# A nanobody against a CheW-like domain-containing protein

Target, a CheW-like domain-containing protein from unclassified Nitrosomonadales: MAESNAWILDFGQHFTAAVGAREVLHLLDVHSTFLVPCTPKYCNSVVAWRDRLLPVMDMASRLGGMTQQAKFIAVVGYQQRRGEYPQFGALLLSSPPLQATVNDEQACKLPENAQVWNGLAMACFDFHGEAVPVLDINRLFNTAPISA

Starting nanobody, numbered sequentially along the chain: EVQLLESGGGLVQPGGSLRLSCAASGRSLSEYSIGWFRQAPGKGREFVATITWSRGITYYGDSVKGRFTISRDNSKNTAYLQMNSLRAEDTAVYYCAARYPWNIGRYDEEAYAYWGQGTQVTVSS

Predicted structure:
């Protein structure tokens, strides 16, 4: 039985999704970010982390259009191609990540009303009777915005 | 976008039973996890029961466990709360609520996106 560890992330505004456990690298308390001109409102700032400036994505704004007041910032890394260095981004969270262990038997289809996740989620798992989408972080930060 | 309308509230004697209904419109109830909350005078809103989107798993607040049963009938687009062995402390406005299937905050009122107007239940001798 194959099991995987995941973090369930709360983006606020009723949006929750999972990422792989190795994809969350650091959790920061909300602190100073810097606005970047001429960028989408859902990704219009950067945060300093180590020697980098990371784009900060407001998933609640991206998915539903409402800007939310975040309490945490998750630093995420995503899969790079063979031989390339990892890439990094930041996600605004309303609450600390919840650790979960999931297995292949929990796989499920996204619900009919899950169109907001189209192009952003790569999988879905049944977690205690709820259908939690799994984000494709690489697509999230490397794909031009797609209007739904 | 789903609209929820509770019914079935009223006055009932201690030890009695009452069944609340939550009729959905605009969207199918099968698209959501469903919860019931209640608010007594002077108190905050309290979690009562939920039935999950996947597999219909039910969870109950400690004060109602064993006495209340949540269910739903997707063919009638309606959820129910069967309340047995009612007590004076069950007196409250009862609210039906819906949350998206991906939201795992089943006990937290902030996790529920859509709410009905409420129906009064009064338990009095």
């Amino acid at each position: 039985m194959a099991e995987s560890n995941a973090w369930i992330l709360d983006f606020g505004q009723h949006f929750t999704a999972a990422v792989g456990a190795r994809e969350v690298l650091h959790l920061l308390d909300v602190h100073s970010t810097f606005l970047v001109p001429c960028t989408p409102k859902y990704c219009n700032s950067v945060v300093a982390w180590r020697d980098r400036l990371l784009p900060v994505m407001d998933m609640a704004s991206r998915l539903g259009g409402m800007t939310q007041q975040a309490k945490f910032i998750a630093v995420v890394g995503y899969q790079q191609r063979r031989g390339e260095y990892p890439q990094f981004g930041a996600l605004l969270l309303s609450s600390p990540p919840l650790q979960a262990t999931v297995n292949d038997e929990q796989a499920c289809k996204l619900p009919e009303n899950a169109q907001v996740w189209n192009g952003l989620a790569m999988a879905c798992f049944d977690f205690h009777g709820e259908a939690v989408p799994v984000l494709d972080i690489n697509r999230l930060f490397n794909t031009a915005p797609i209007s739904a | 976008e789903v609209q929820l309308l509770e019914s079935g509230g009223g006055l009932v004697q201690p030890g009695g039973s009452l069944r609340l209904s939550c009729a959905a419109s605009g969207r199918s109830l099968s698209e959501y996890s469903i919860g019931w909350f209640r608010q007594a005078p002077g108190k905050g809103r309290e979690f009562v029961a939920t039935i999950t989107w996947s597999r219909g798993i039910t969870y109950y607040g400690d004060s109602v466990k064993g006495r209340f049963t949540i269910s739903r009938d997707n063919s009638k687009n309606t959820a129910y709360l069967q309340m047995n062995s009612l007590r004076a402390e069950d007196t409250a406005v009862y609210y039906c609520a819906a949350r998206y299937p991906w939201n795992i905050g089943r006990y937290d009122e902030e996790a529920y996106a859509y709410w009905g107007q409420g129906t009064q239940v009064t338990v009095s001798s």

All structures and binding changes here were computed, and none was measured.

## CDR2 and its neighbouring loops

The first mutant changed tryptophan 53 to tyrosine and serine 54 to arginine in CDR2, and tryptophan 102 to tyrosine in CDR3. The predicted effect on affinity was beneficial. Tyr53 kept the contacts with target Pro111 and Ala131. Arg54 replaced a hydrogen bond to target Asp126 with a salt bridge and also reached Cys108 and Ala131. Tyr102 stayed against the target's largely hydrophobic Phe15, Ala114, Trp117 and Pro133, though it touched less than tryptophan had. The charge pairing plausibly helped, but no mutation was isolated. This mutant became the reference.

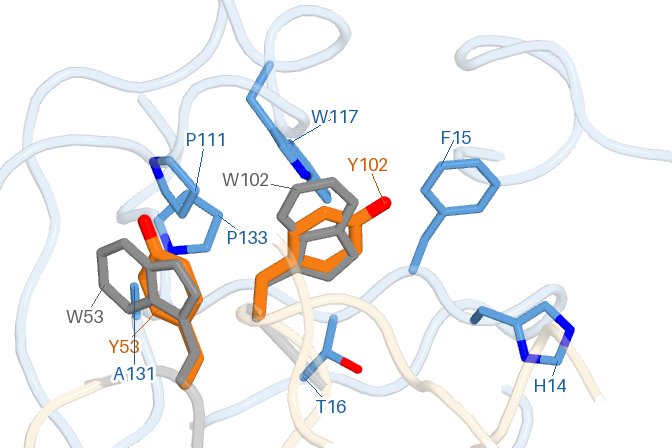
Tryptophans 53 and 102 to tyrosine near target Phe15, Pro111, Trp117 and Ala131, with old side chains gray, new ones orange and target residues blue. The close-ups each come from a single predicted structure, whose polar contacts are dashed; the text goes by what most predictions agree on, which may be fewer bonds.

Arginine 54 to glycine probably made a far worse binder. The complex could no longer be placed reliably. Glycine removed the side chain that paired with target Asp126, and may also have loosened the backbone that hydrogen-bonded to target Gly129.

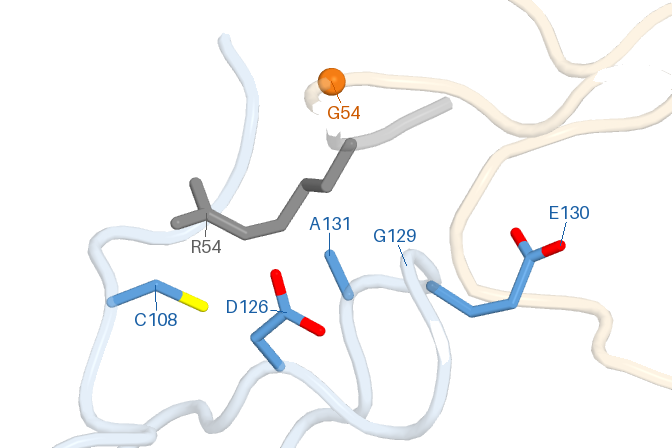
Arginine 54 to glycine beside target Cys108, Asp126 and Gly129.

With threonine 52 to lysine and alanine 113 to methionine, the nanobody's predicted hold loosened greatly. No dependable pose emerged. Thr52 had rested on target Gly129 and Glu130, and Ala113 in CDR3 on target His14. Either longer side chain may have crowded its site, even with an acid near the lysine.

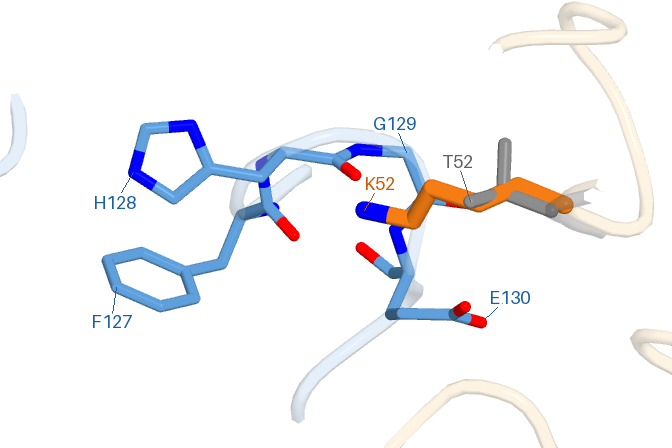
Threonine 52 to lysine, overlaid on the earlier pose near target Gly129 and Glu130.

After arginine 55 to glycine and tyrosine 102 to phenylalanine, modelled binding was much weaker. The binding arrangement became uncertain. One mutation removed Arg55's salt bridge to target Asp126, while the other removed only a hydroxyl from the ring beside target Trp117. The lost charge seemed the likelier cause, though neither was tested alone.

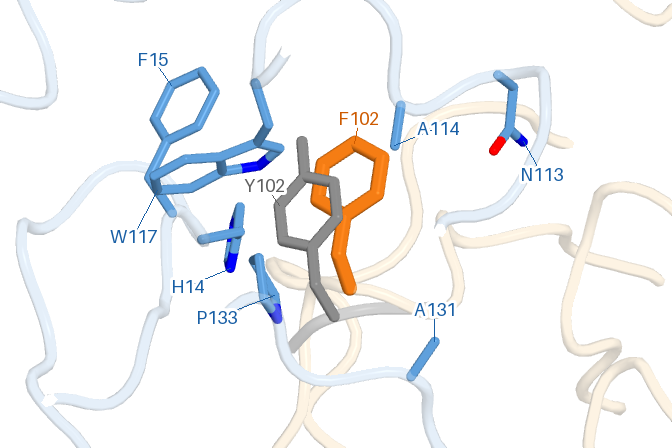
Tyrosine 102 to phenylalanine among target Phe15, Ala114, Trp117 and Pro133.

Changing glutamate 31 in CDR1, arginine 54 and proline 101 each to valine gave the target a much looser predicted partner. All three valines kept the backbone hydrogen bonds, to target Asn113, Gly129 and Ala131 respectively. Val54, however, could neither pair with target Asp126 nor reach Cys108, and Val101 lacked proline's rigidity. A new salt bridge from binder Arg106 to target Glu130 evidently did not compensate.

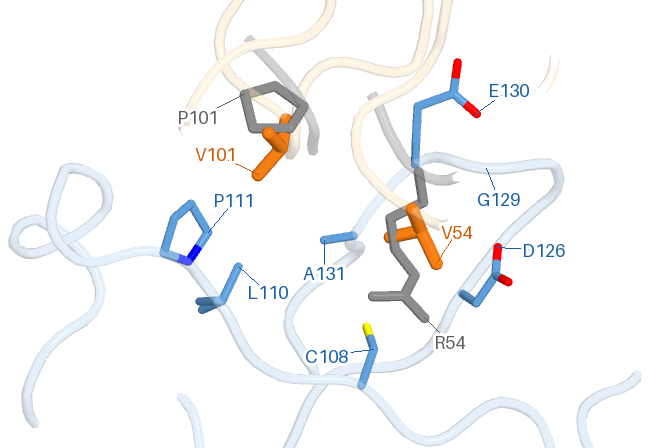
Arginine 54 and proline 101 to valine near target Pro111, Asp126, Gly129 and Ala131.

For tyrosine 32 to serine with tyrosine 53 to leucine, the expected effect on affinity was strongly detrimental. The nanobody found no convincing placement. Tyr53 had lain against target Pro111 and Ala131, and a flat ring often fits proline better than leucine does. Tyr32 had only grazed target Asn113, so any contribution may have come from supporting the loops.

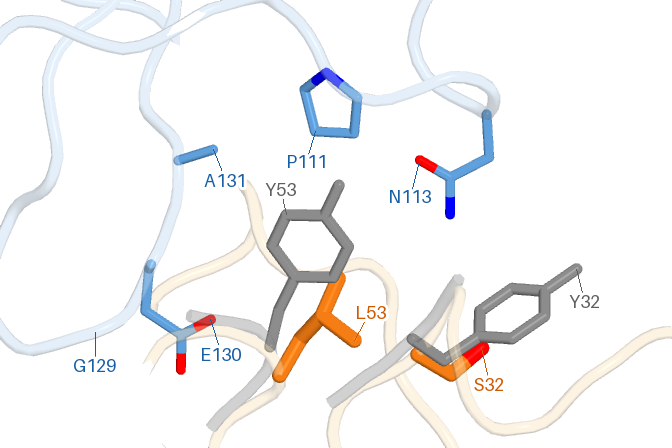
Tyrosine 32 to serine and tyrosine 53 to leucine near target Pro111, Asn113 and Ala131.

## CDR3 and the target surfaces around His14 and Pro111

Asparagine 103 to tyrosine with aspartate 108 to serine probably made a better binder. Asn103 had made only glancing contact, whereas Tyr103 lay along target Asp10, His14, Phe15 and Thr16 and hydrogen-bonded to Asp10. Binder Tyr102 and Ile104 also gained backbone hydrogen bonds with target Thr16. Position 108 had no lasting contact before or after, which pointed toward the tyrosine. Both mutations entered the reference.

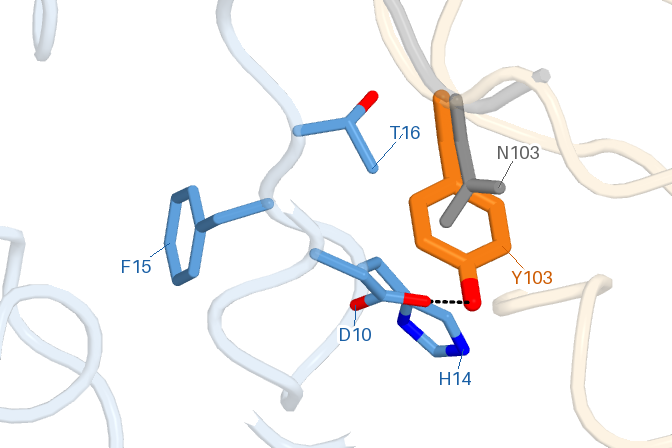
Asparagine 103 to tyrosine beside target Asp10, His14, Phe15 and Thr16.

With glutamate 31 to arginine and tyrosine 112 to tryptophan, the modelled grip slackened sharply. No trustworthy complex formed. Glu31 had touched target Asn113 and bonded to it through the backbone, while Tyr112 in CDR3 had merely brushed target His14. These contacts did not explain so large a loss.

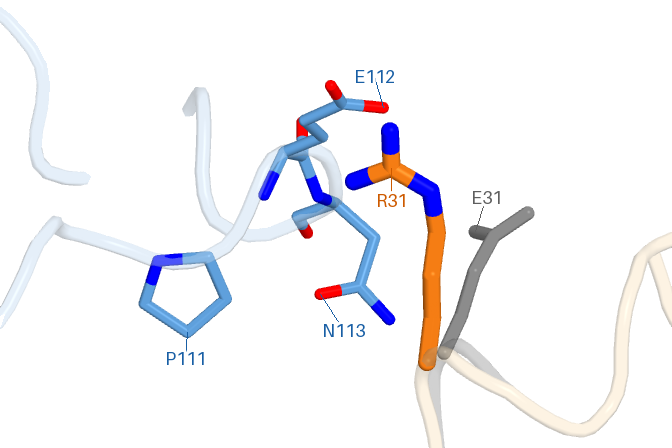
Glutamate 31 to arginine, overlaid on the earlier pose near target Pro111, Glu112 and Asn113.

After tyrosine 53 to serine, proline 101 to glycine and tyrosine 102 to leucine, predicted binding was far weaker. Ser53 and Gly101 lost target Pro111 and Ala131. Leu102 left the hydrophobic patch around target Trp117 for Thr16 and Glu130, and binder Tyr103 lost target Asp10. Removing these rings together apparently let the nanobody slide out of register.

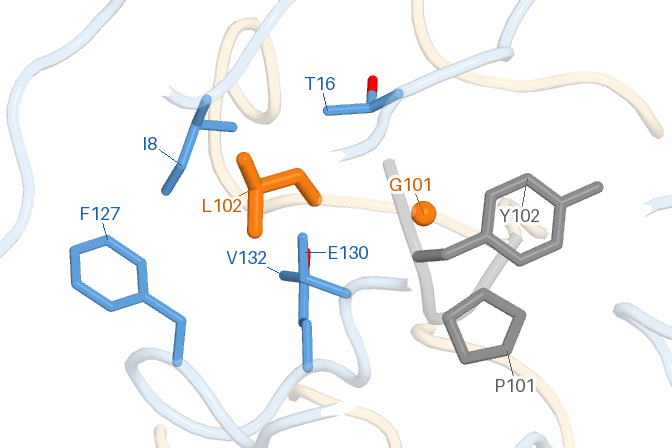
Proline 101 to glycine and tyrosine 102 to leucine near target Thr16, Phe127 and Glu130, with the old binder overlaid on the new pose.

Combining arginine 54 to leucine, proline 101 to threonine and tyrosine 102 to histidine gave the target a far looser modelled partner. Leu54 kept arginine's neighbours but not its salt bridge. Thr101 held target Ala131 but lost Pro111. His102, smaller and more polar than tyrosine, left the target's Trp117 patch, and binder Tyr103 again lost target Asp10. The two aromatic positions may therefore have supported each other.

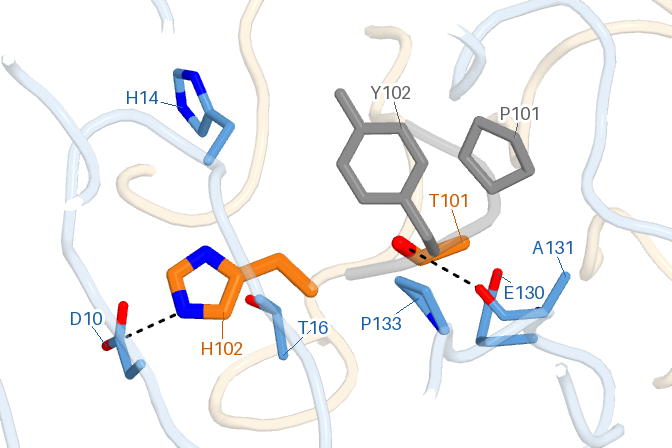
Proline 101 to threonine and tyrosine 102 to histidine near target His14, Thr16 and Ala131, with the old binder overlaid on the new pose.

The computed effect of glycine 105 to tyrosine on affinity was beneficial. Glycine had made no consistent contact, whereas the new ring lay against target Asp10 and Thr16. It probably helped by extending the surface already covered by binder Tyr103. This single mutant became the reference.

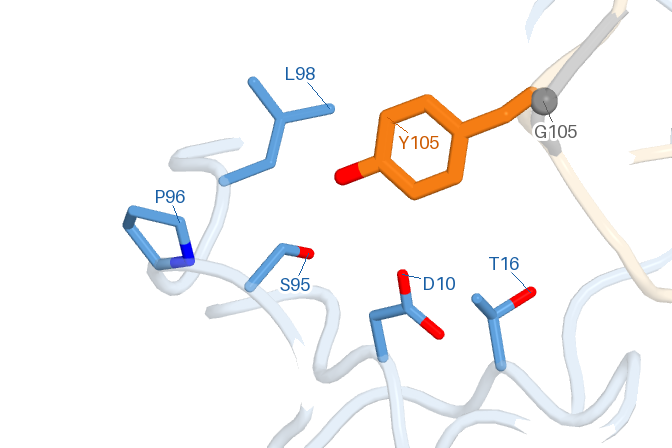
Glycine 105 to tyrosine near target Asp10, Thr16 and Ser95.

Arginine 99 to serine with tyrosine 105 to lysine probably made a much worse binder. Lys105 formed a salt bridge with target Asp10 and a hydrogen bond to Ser95, but the ring's packing was gone. Ser99 lost the salt bridge to target Glu130, and binder Ile104 lost its bond to target Thr16. Gaining one ion pair thus did not offset the combined losses.

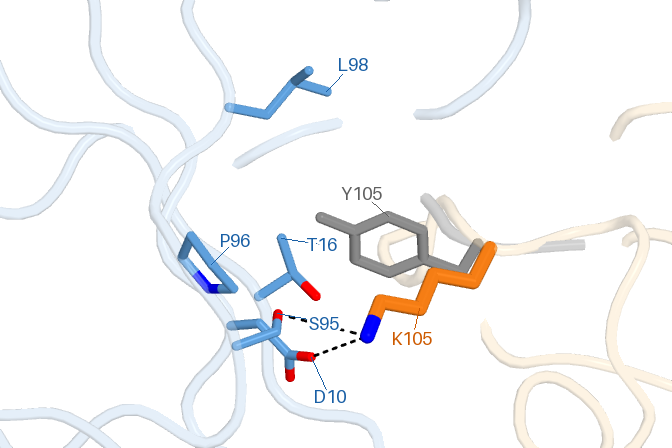
Tyrosine 105 to lysine near target Asp10, Thr16 and Ser95.

With arginine 54 to tyrosine and proline 101 to tyrosine, the predicted hold loosened. Both kept their backbone hydrogen bonds, and Tyr101 touched target Leu110 and Pro111. Yet the salt bridge from position 54 to target Asp126 disappeared, as did binder Tyr103's bond to target Asp10. The decline was milder than in other mutants that replaced these residues, perhaps because the rings preserved much of the packing.

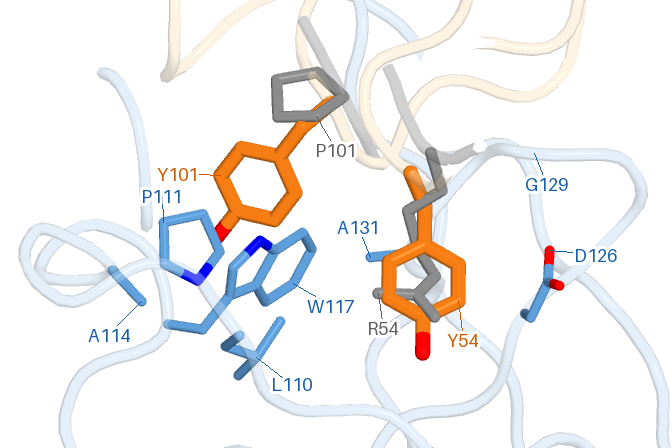
Arginine 54 and proline 101 to tyrosine near target Leu110, Pro111, Asp126 and Ala131.

After tyrosine 32 to valine and proline 101 to glycine, computed binding was much weaker. The pose could not be trusted. Pro101 had touched target Pro111 and Asn113 and bonded backbone to backbone with Ala131, so glycine probably cost both packing and loop stiffness. Losing Tyr32, peripheral though it looked, may also have mattered.

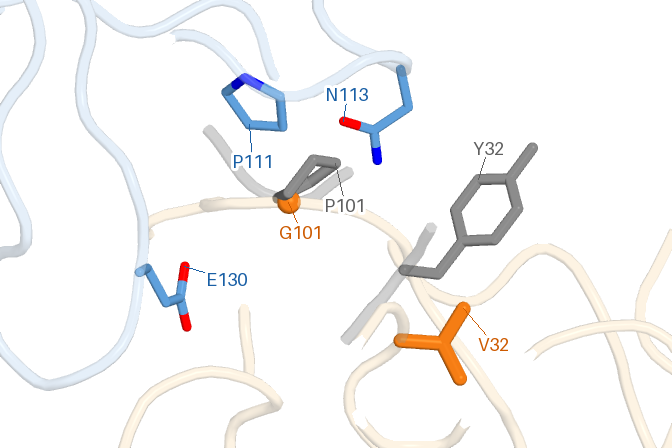
Tyrosine 32 to valine and proline 101 to glycine near target Pro111, Asn113 and Glu130.

Together, threonine 52 to serine, tyrosine 103 to tryptophan and glutamate 110 to aspartate gave the target a looser predicted partner. Trp103 covered the same target residues as tyrosine but made no hydrogen bond to Asp10, and Ser52 lost contact with target Glu130. Asp110 gained a backbone bond to target His14 while binder Ala111 lost one. Aromatic bulk alone may not have been enough at 103.

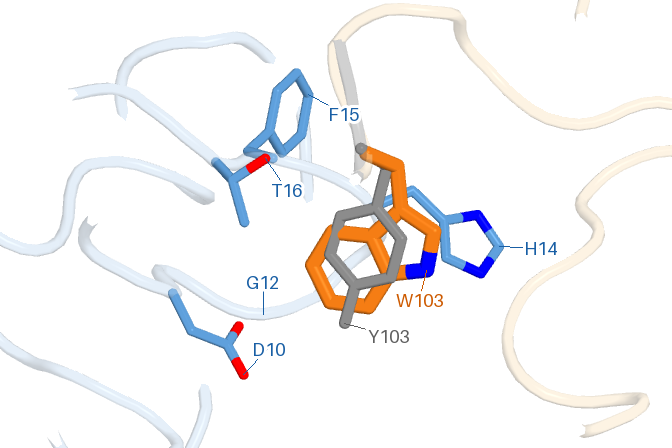
Tyrosine 103 to tryptophan beside target Asp10, His14, Phe15 and Thr16.

Reverting tyrosine 103 to asparagine had a detrimental predicted effect on affinity. Asn103 retained only target His14, and the backbone bonds from binder Tyr102 and Ile104 to target Thr16 vanished. This isolated the tyrosine's benefit and suggested that it also held its neighbours in place.

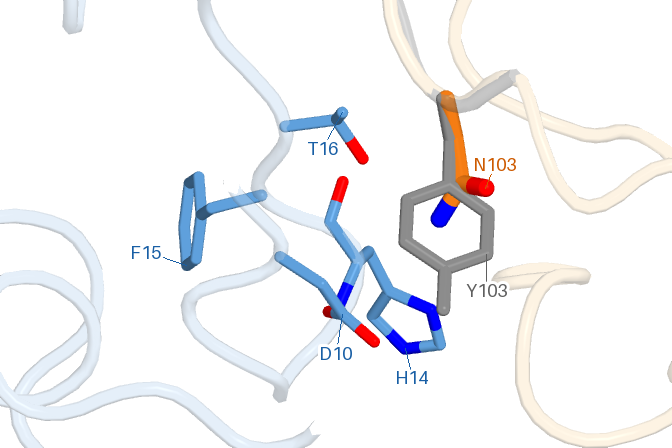
Tyrosine 103 to asparagine beside target Asp10, His14, Phe15 and Thr16.

## The target loops at His128 and Asn113

Tyrosine 59 to tryptophan with arginine 106 to glycine probably made a far worse binder. Both original residues, from CDR2 and CDR3 respectively, had hydrogen-bonded to the backbone of target His128. Neither replacement kept steady contact with the target, suggesting that these polar links helped secure its loop.

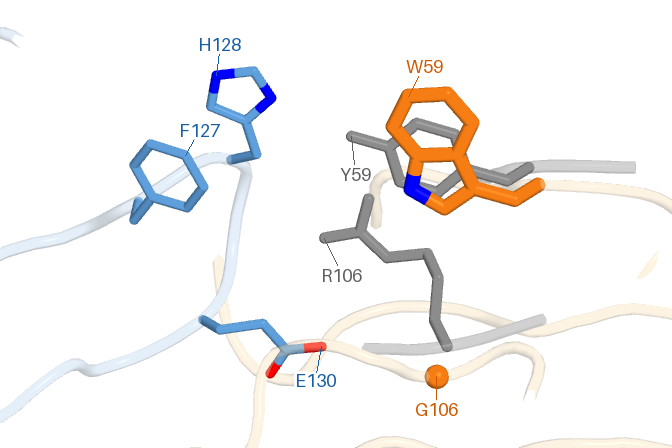
Tyrosine 59 to tryptophan and arginine 106 to glycine near target Phe127, His128 and Glu130.

With tyrosine 32 to leucine and tyrosine 53 to serine, the expected hold loosened greatly. Leu32 lost even the faint contact with target Asn113. Ser53 gave up target Pro111 and Ala131 and only skimmed Gly129 and Glu130. A ring at 53 again appeared useful, although its loss was never tested alone.

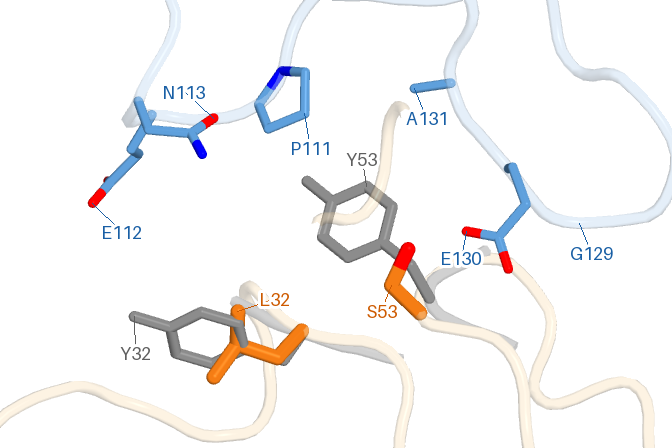
Tyrosine 32 to leucine and tyrosine 53 to serine near target Pro111, Asn113 and Ala131.

## What the target wants

The best design carried Tyr53, Arg54, Tyr102, Tyr103, Tyr105 and Ser108. It had a confidently modelled interface and was predicted to bind far better than the starting nanobody.

Final sequence: EVQLLESGGGLVQPGGSLRLSCAASGRSLSEYSIGWFRQAPGKGREFVATITYRRGITYYGDSVKGRFTISRDNSKNTAYLQMNSLRAEDTAVYYCAARYPYYIYRYSEEAYAYWGQGTQVTVSS

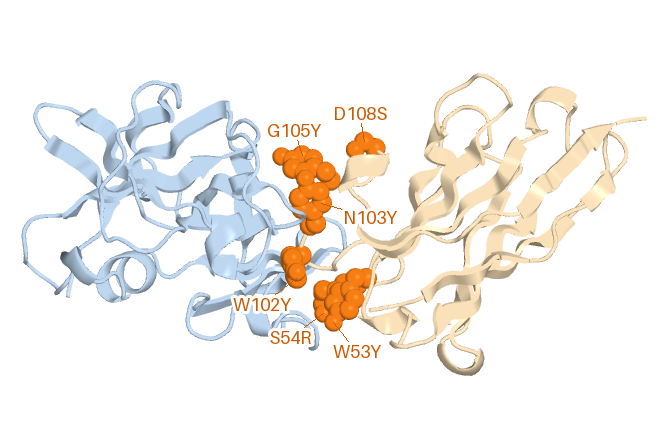
The final complex, with the target pale blue, the binder pale orange and side chains that differ from the start as orange spheres.

The predictions favor an aromatic CDR3 backed by basic residues. Single mutations gave the clearest support for binder Arg54 against target Asp126, Tyr103 along target Asp10 and His14 to Thr16, and Tyr105 over target Asp10 and Thr16.

With less certainty, because the mutations came in groups, they favor aromatic rings at binder 53 against target Pro111 and at 102 against the Trp117 patch, with a rigid proline at 101. They also favor keeping binder Arg55 and Arg99 for target Asp126 and Glu130, Tyr59 and Arg106 as donors to the target's His128 backbone, and Tyr32 despite its faint contact.

They disfavor glycine in place of the contacting arginines or Pro101, small or aliphatic replacements for the tyrosines, and possibly added bulk at binder 52 and 113. The favored side chains generally offered both a close fit and a bond to the target, as Arg54 and Tyr103 did.